Q: A tryptophan on a strand of the target stands out at this site. The target is a polymerase beta nucleotidyltransferase domain-containing protein from Bacillota, and the binder is a nanobody.

Target sequence: MDQVLMQIKEIAARYPLDKIILFGSRARGDYQETSDYDLAVFGEDISVGRKSQFALEVEEIRTLHKIDIIWVDDRVNEKLKANITREGVVIYESVRPKA

Starting nanobody: EVQLVESGGGLVQPGGSLRLSCAASGRISRIDAMAWYRQAPGKGRELVAGIDVAGDTDYADSVKGRFTISRDNAKNTLYLQMNSLRPEDTAVYYCVAIRFALGVDPPSPSGSSMYWGQGTLVTVSS

Predicted starting complex, target first:
Amino acid sequence: MDQVLMQIKEIAARYPLDKIILFGSRARGDYQETSDYDLAVFGEDISVGRKSQFALEVEEIRTLHKIDIIWVDDRVNEKLKANITREGVVIYESVRPKA
Amino acid sequence: EVQLVESGGGLVQPGGSLRLSCAASGRISRIDAMAWYRQAPGKGRELVAGIDVAGDTDYADSVKGRFTISRDNAKNTLYLQMNSLRPEDTAVYYCVAIRFALGVDPPSPSGSSMYWGQGTLVTVSS
Repeated sequence: MDQVLMQIKEIAARYPLDKIILFGSRARGDYQETSDYDLAVFGEDISVGRKSQFALEVEEIRTLHKIDIIWVDDRVNEKLKANITREGVVIYESVRPKA
Repeated sequence: EVQLVESGGGLVQPGGSLRLSCAASGRISRIDAMAWYRQAPGKGRELVAGIDVAGDTDYADSVKGRFTISRDNAKNTLYLQMNSLRPEDTAVYYCVAIRFALGVDPPSPSGSSMYWGQGTLVTVSS
């Protein structure tokens, strides 16, 4: 089990996120030991403060790897969205009761 | 590639005011939000206030009504007006620039990054 991904999942559970998708070289399996973690984070109406606190907790994970967070909304270009959809691996998804 | 320089910290008595500034330079066109964080001795870093590119603001409950975040886009400068200061506001205050990787074209796999200034010390003491 990837310890960085485990910690990301633990952090995410404390925030009102919908899901996190790992993409890029680590999702494809063609990564180097020094490769970044690329995370696509989904959630609506998350305040700037909550986003930055999540990012801070992720930054504080004890690792030498860079962990890049992309907050997916309408402004993310279509080529990047297609890559996330095509190659992404869901690493966190919230369980929401039906309203 | 984003440089942040804070200023305006100092020693002030309880009830006093300070205005912090943060000058941003470098590759700032991709910055989606800026924030002030603070770290008191022996404690973790905590959010004070944030502002996004749309101008929407967010504040920690402990500072609401006393602190005001603002931005001068022409000068690429972030401000924090701190009024009615209390001893518990004593901390190193950090300017933070946050890239949420929004609107990237062509695609870049690099995502959000937090850029931190060196910090400016605020001491509230009688």

How do they meet?

A: The structures and binding outcomes here are all computed, not measured. Numbering runs sequentially along each chain, with no antibody scheme. That tryptophan, target Trp71, joins Val48 and Lys51 around Phe100 of the binder's CDR3 loop. In CDR2, binder Asp58 hydrogen-bonds to target Ser47 and the backbone of Gly49. From the nanobody framework, Tyr37, Arg45 and Trp116 rest against target Leu56 on a helix, and Arg45 forms a salt bridge with target Glu60.

Q: Each trial edits the best nanobody so far, the parent sequence. What does D58N do?

A: It swaps the acid facing target Ser47 and Gly49 for a neutral amide. Computed binding goes down sharply, and no reliable pose emerges. Since the shape hardly changes, the negative charge probably matters: it suits the start of a helix, where backbone NH groups lack partners.

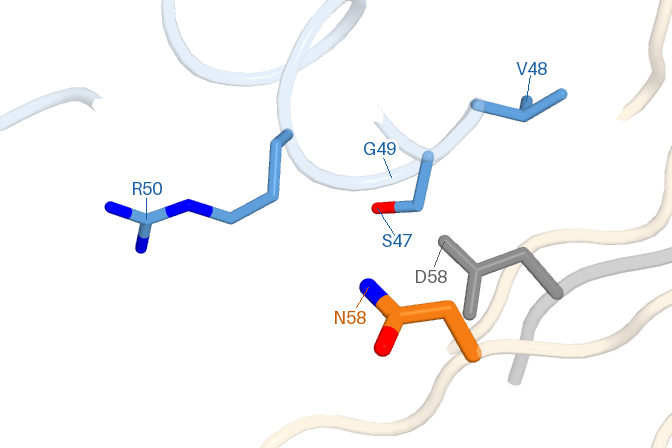
D58N beside target Ser47, Val48, Gly49 and Arg50, with the old side chain gray, the new one orange and target residues blue. In every panel, a dashed line is a polar contact in that particular model; the description keeps to bonds found in a majority of the models.

Q: What about S112G?

A: Binder Ser112 hydrogen-bonds to the backbone of target Ile69 through both its backbone and its hydroxyl. The variant ranks about level with the parent sequence. Glycine only grazes Ile69, and binder Pro107 leaves target Leu80, so these contacts seem dispensable in this pose.

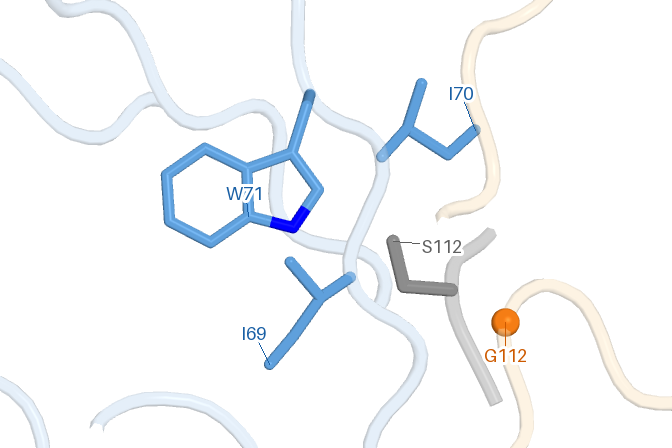
S112G beside target Ile69, Ile70 and Trp71.

Q: And G50M/L102E/P109K?

A: The old residues make only light contact: Gly50 with target Val48, Leu102 with target Trp71, Asp73, Arg75 and Val76, and Pro109 with target Asp68. This design comes out far behind in the prediction, without a trustworthy pose. Methionine might crowd Val48, or glutamate might repel Asp73, but no single edit can be blamed.

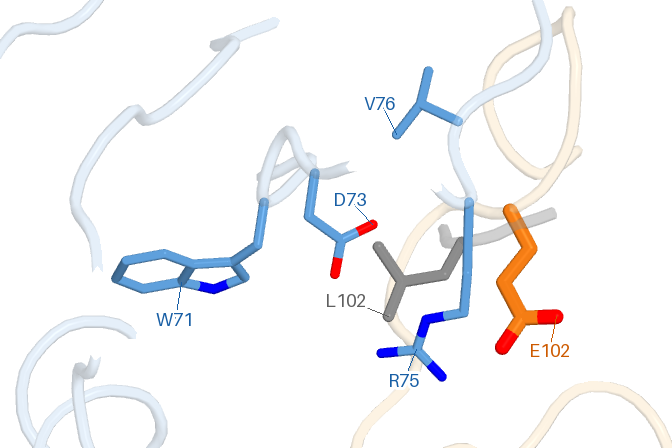
L102E, with the variant laid onto the earlier pose, near target Trp71, Asp73, Arg75 and Val76.

Q: How does D58K/S110D/S113N fare?

A: Binder Asp58 holds target Ser47 and Gly49, while both serines brush target Asp68. Computed binding drops steeply, and the complex cannot be placed with confidence. Reversing the charge at position 58 is a plausible cause, given D58N, though a new acid near Asp68 could contribute.

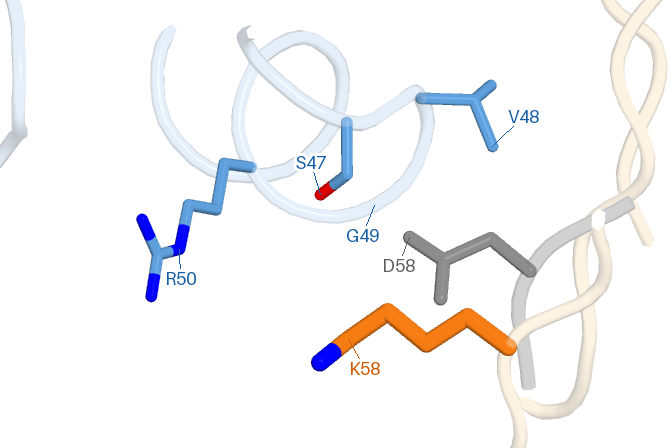
D58K beside target Ser47, Val48, Gly49 and Arg50.

Q: What happens with A101S/D105E/G111S?

A: Binder Ala101 sits against target Ile70, Asp105 skims target Asn77, and Gly111 skims target Asp68 and Ile69. The ranking is essentially unchanged. Ser101 has only faint contacts around target Trp71, Glu105 has no lasting partner, and Ser111 gains a backbone hydrogen bond with target Lys66. Gains and losses may cancel.

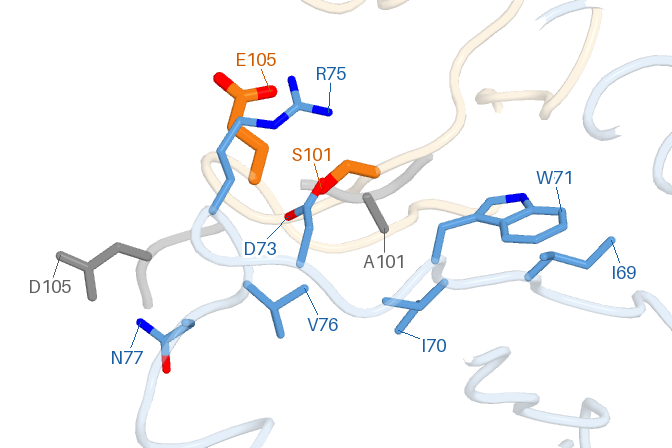
A101S and D105E near target Ile70, Trp71 and Asn77.

Q: What does S108Y do?

A: Binder Ser108 has no steady partner on the target. With tyrosine, computed binding stays about the same. The ring lies against target Phe23 and Leu80 and hydrogen-bonds to Asn83, but binder Pro107 loses Leu80, so the loop may simply trade one contact for another.

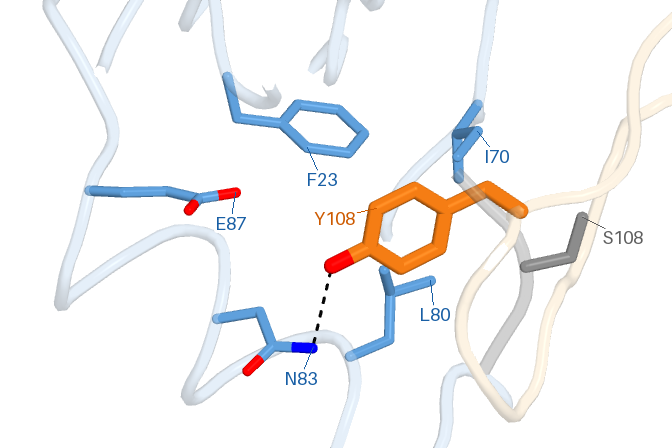
S108Y among target Phe23, Leu80 and Asn83.

Q: And A101S/L102N/G111S?

A: Binder Ala101 rests on target Ile70, Leu102 grazes the stretch from target Trp71 to Val76, and Gly111 grazes target Asp68 and Ile69. The variant ranks higher and becomes the parent sequence. The pose shifts, yet all three new residues touch the target only lightly, so the contacts do not explain the gain. The earlier tie shared A101S and G111S, which hints at position 102, although that trial also carried D105E.

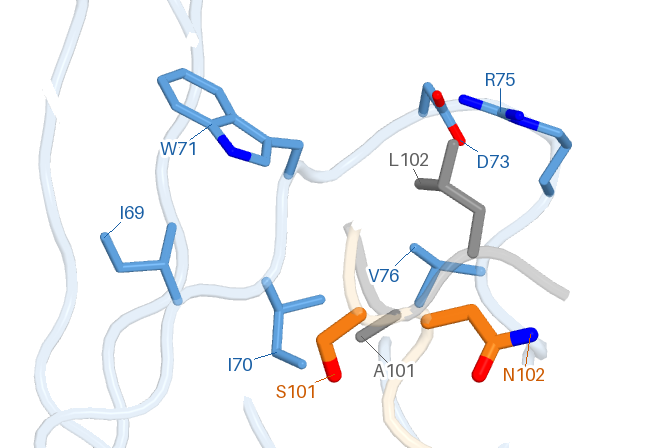
L102N and A101S near target Ile70, Trp71, Arg75 and Val76.

Q: From there, what about F100L/P107M/S111D?

A: Binder Phe100 nestles among target Val48, Lys51 and Trp71, Pro107 now has no stable contact, and Ser111 brushes target Lys66 and Asp68. Computed binding goes down a long way. Leu100 keeps the same neighbors, and Met107 finds none. Asp111 forms a salt bridge with Lys66 but lies close to the like-charged Asp68, and binder Asp58 loses its bond to target Gly49. Repulsion and the missing aromatic ring could both cost something.

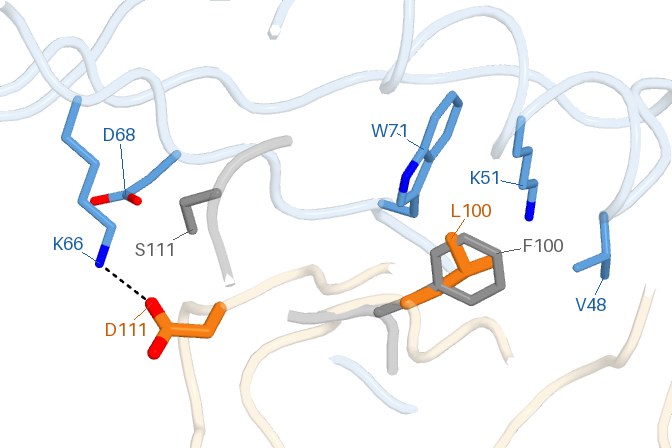
F100L and S111D with target Val48, Lys51, Lys66, Asp68 and Trp71.

Q: How about F100Y/N102S?

A: Binder Phe100 has those same partners, and Asn102 lightly meets target Ile70 and Arg75 through Asn77. This pair ranks lower. In a shifted pose, Tyr100 keeps target Lys51 and Trp71 but loses Val48, as does binder Ala33, while Ser102 just reaches target Leu80. The added hydroxyl may fit poorly in this largely nonpolar spot, though its effect is not isolated.

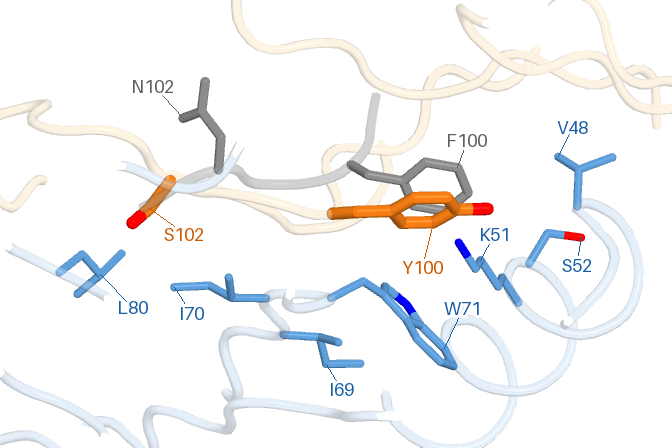
F100Y and N102S with target Val48, Lys51, Trp71 and Leu80.

Q: What comes of S108F?

A: Binder Ser108 still lacks a consistent contact. The prediction is roughly a tie, so the parent sequence stays. Phe108 only skims target Asn77, and binder Ser111 settles against target Asp68. Neither aromatic residue makes a clear difference, suggesting that position 108 is peripheral.

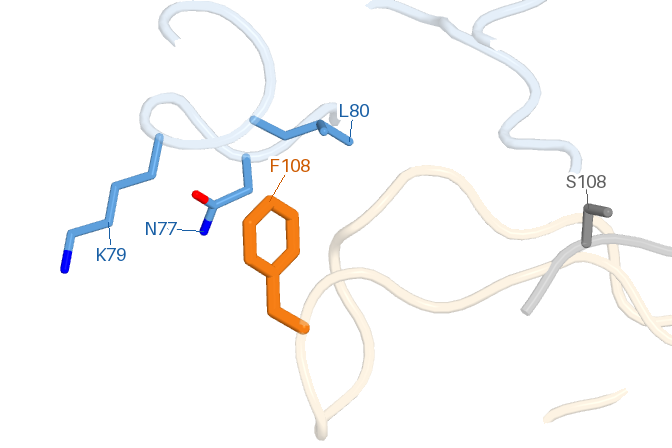
S108F, with the old binder laid onto the new pose, near target Asn77, Lys79 and Leu80.

Q: And S101A/N102T?

A: Binder Ser101 lies loosely along target Ile69 to Trp71, and Asn102 by target Ile70 and Arg75 to Asn77. Computed binding goes up, and both edits are carried forward. The restored Ala101 presses on Ile70 and pairs its backbone with that of Trp71, while Thr102 makes only glancing contact. Binder Gly103 and Ser111 gain hydrogen bonds to the backbones of target Asn77 and Ile69, respectively. Together, the edits seem to seat CDR3 more closely along the strand.

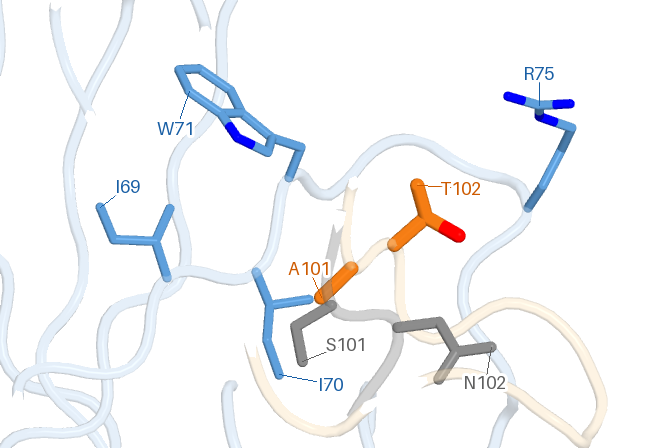
N102T and S101A beside target Ile69, Ile70, Trp71 and Arg75.

Q: What does T102S/V104L do?

A: Binder Thr102 grazes target Ile70, Trp71 and Val76, and Val104 leans on target Arg75. The result ranks far lower. Ser102 remains loosely engaged, Leu104 moves to target Asn77, and binder Ser111 loses its hydrogen bonds to target Asp68 and Ile69. Both edits remove a beta-branched side chain, which may have helped hold the loop's shape.

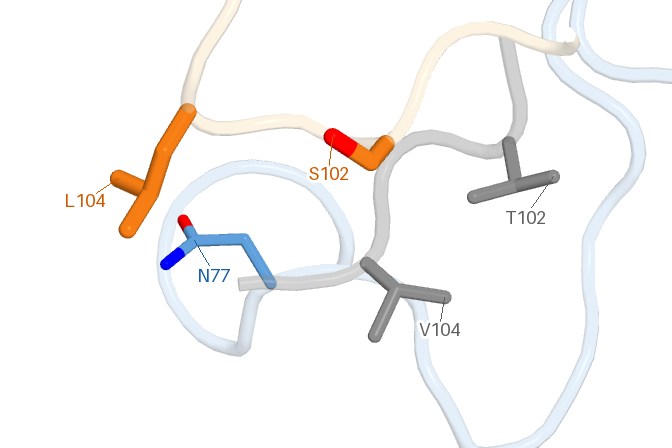
V104L and T102S, with the old binder laid onto the new pose, near target Asn77.

Q: What about S111V/S112I?

A: Both binder serines hydrogen-bond to the backbone of target Ile69, and Ser111 also bonds to target Asp68. In the prediction, the variant falls far behind. Val111 scarcely reaches Ile69, Ile112 lodges against target Lys51 and Trp71, and binder Ala101 loses its hold on target Ile70 and Trp71. Nonpolar bulk apparently cannot replace the hydrogen bonds along this strand.

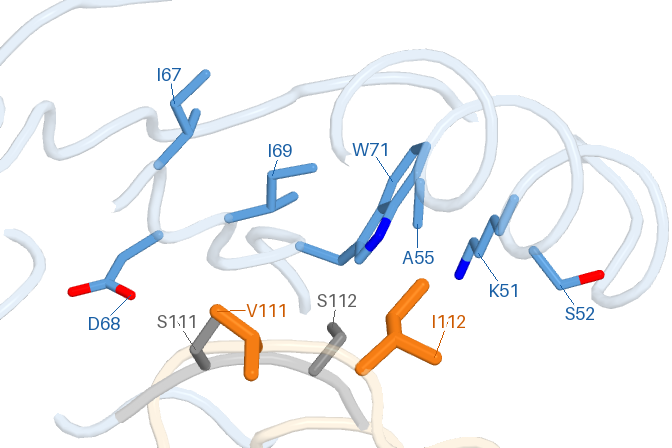
S112I and S111V with target Lys51, Asp68, Ile69 and Trp71.

Q: How does A33S/T102L/S111R turn out?

A: Binder Ala33, in CDR1, touches target Val48, Thr102 lies lightly by target Ile70, Trp71 and Val76, and Ser111 bonds to target Asp68 and Ile69. Computed binding goes down heavily. Ser33 still meets Val48, Leu102 brushes target Arg75, and Arg111 forms salt bridges with target Asp36, Asp38 and Asp68. However, the pose shifts, taking binder Phe100 off target Val48 and Lys51, and binder Asp52 off Val48. The salt bridges probably fail to repay that lost packing, but the edits cannot be separated.

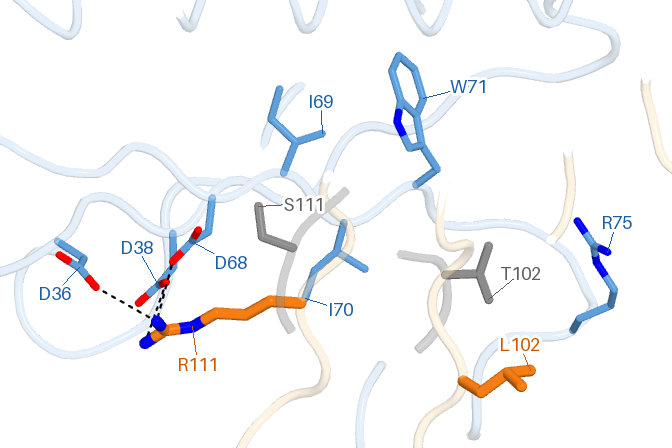
S111R and T102L with target Asp36, Asp38, Asp68 and Arg75.

Q: And A33I?

A: Binder Ala33 offers target Val48 just a methyl group. Isoleucine comes out ahead in the prediction and enters the parent sequence. It also contacts Val48, and the pose shifts: binder Asp58 closes on target Val48 and Gly49, while Phe100 trades Val48 for target Ala55. The larger nonpolar side chain likely covers the valine more fully.

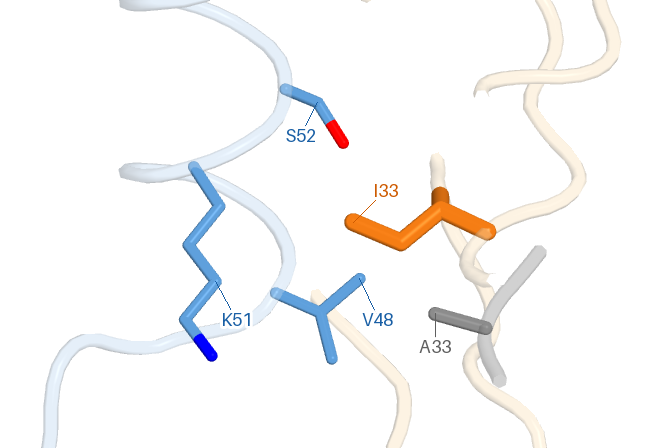
A33I beside target Val48, Lys51 and Ser52.

Q: What does S112G do in this parent sequence?

A: Binder Ser112 now lies against target Asp68, makes a backbone hydrogen bond with it, and bonds to the backbone of target Ile69. The variant ranks lower. Glycine retains only a faint touch on Asp68. The same edit was neutral earlier, so the serine seems to matter more in the present pose.

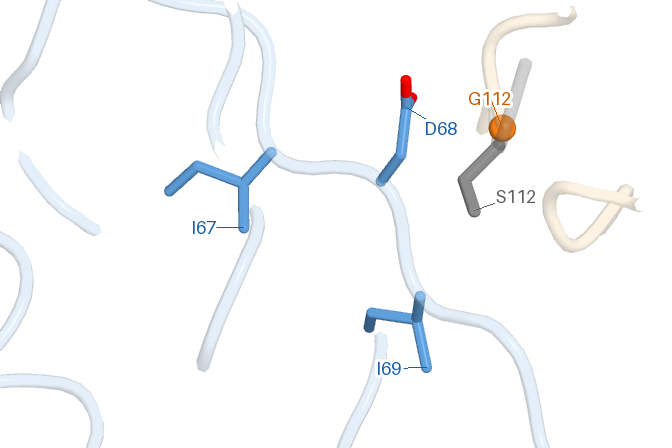
S112G beside target Ile67, Asp68 and Ile69.

Q: What happens with D56L/F100P?

A: Binder Asp56 skims target Val48, and Phe100 fits among target Lys51, Ala55, Ile69 and Trp71. There is a large fall in computed binding. Leu56 still only skims Val48, and Pro100 hardly reaches target Ile70 and Trp71. The pose shifts, and binder Ser111 and Ser112 lose hydrogen bonds to target Lys66 and Asp68. Proline removes the aromatic ring and constrains the backbone, making it the likelier cause, though it is not tried alone.

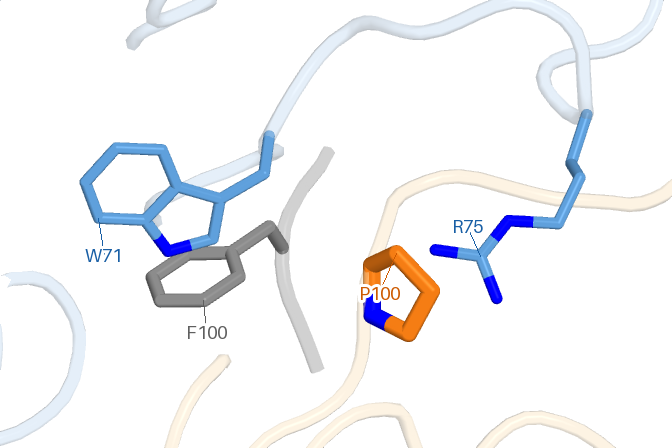
F100P, with the old binder laid onto the new pose, near target Trp71 and Arg75.

Q: Which design ranks highest overall?

A: The one carrying A33I/L102T/G111S relative to the start. It ranks far above the starting nanobody, and its predicted interface is confident.

Its sequence: EVQLVESGGGLVQPGGSLRLSCAASGRISRIDIMAWYRQAPGKGRELVAGIDVAGDTDYADSVKGRFTISRDNAKNTLYLQMNSLRPEDTAVYYCVAIRFATGVDPPSPSSSSMYWGQGTLVTVSS

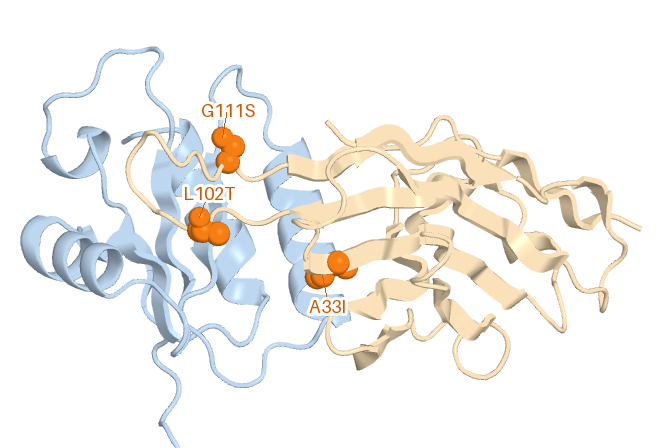
The whole final complex, with the target pale blue, the binder pale orange and the side chains that differ from the start as orange spheres.

Q: So what does this target want from a binder?

A: At the start of the target helix, the predictions favor an aspartate at binder position 58, bonding to target Ser47 and Gly49, and a larger nonpolar residue, isoleucine, at position 33 against target Val48. Between helix and strand they favor binder Phe100, beside target Lys51 and Trp71. Along the strand they favor small residues, with binder Ala101 on target Ile70 and Ser111 and Ser112 hydrogen-bonding to target Lys66, Asp68 and Ile69. Binder Thr102 and Val104 may support that loop. Binder Tyr37, Arg45, Leu47, Ile98, Met114 and Trp116 cover the helix out to target Glu60, though no trial varies them.

The predictions disfavor losing the charge at binder position 58 and, in the final pose, glycine at 112. Variants that replace Phe100, or put charged or bulkier residues at 111 or 112, also rank lower, always alongside other edits. An aromatic residue at 108 brings no clear predicted gain, and new salt bridges appear to be a poor trade for the packing around target Val48.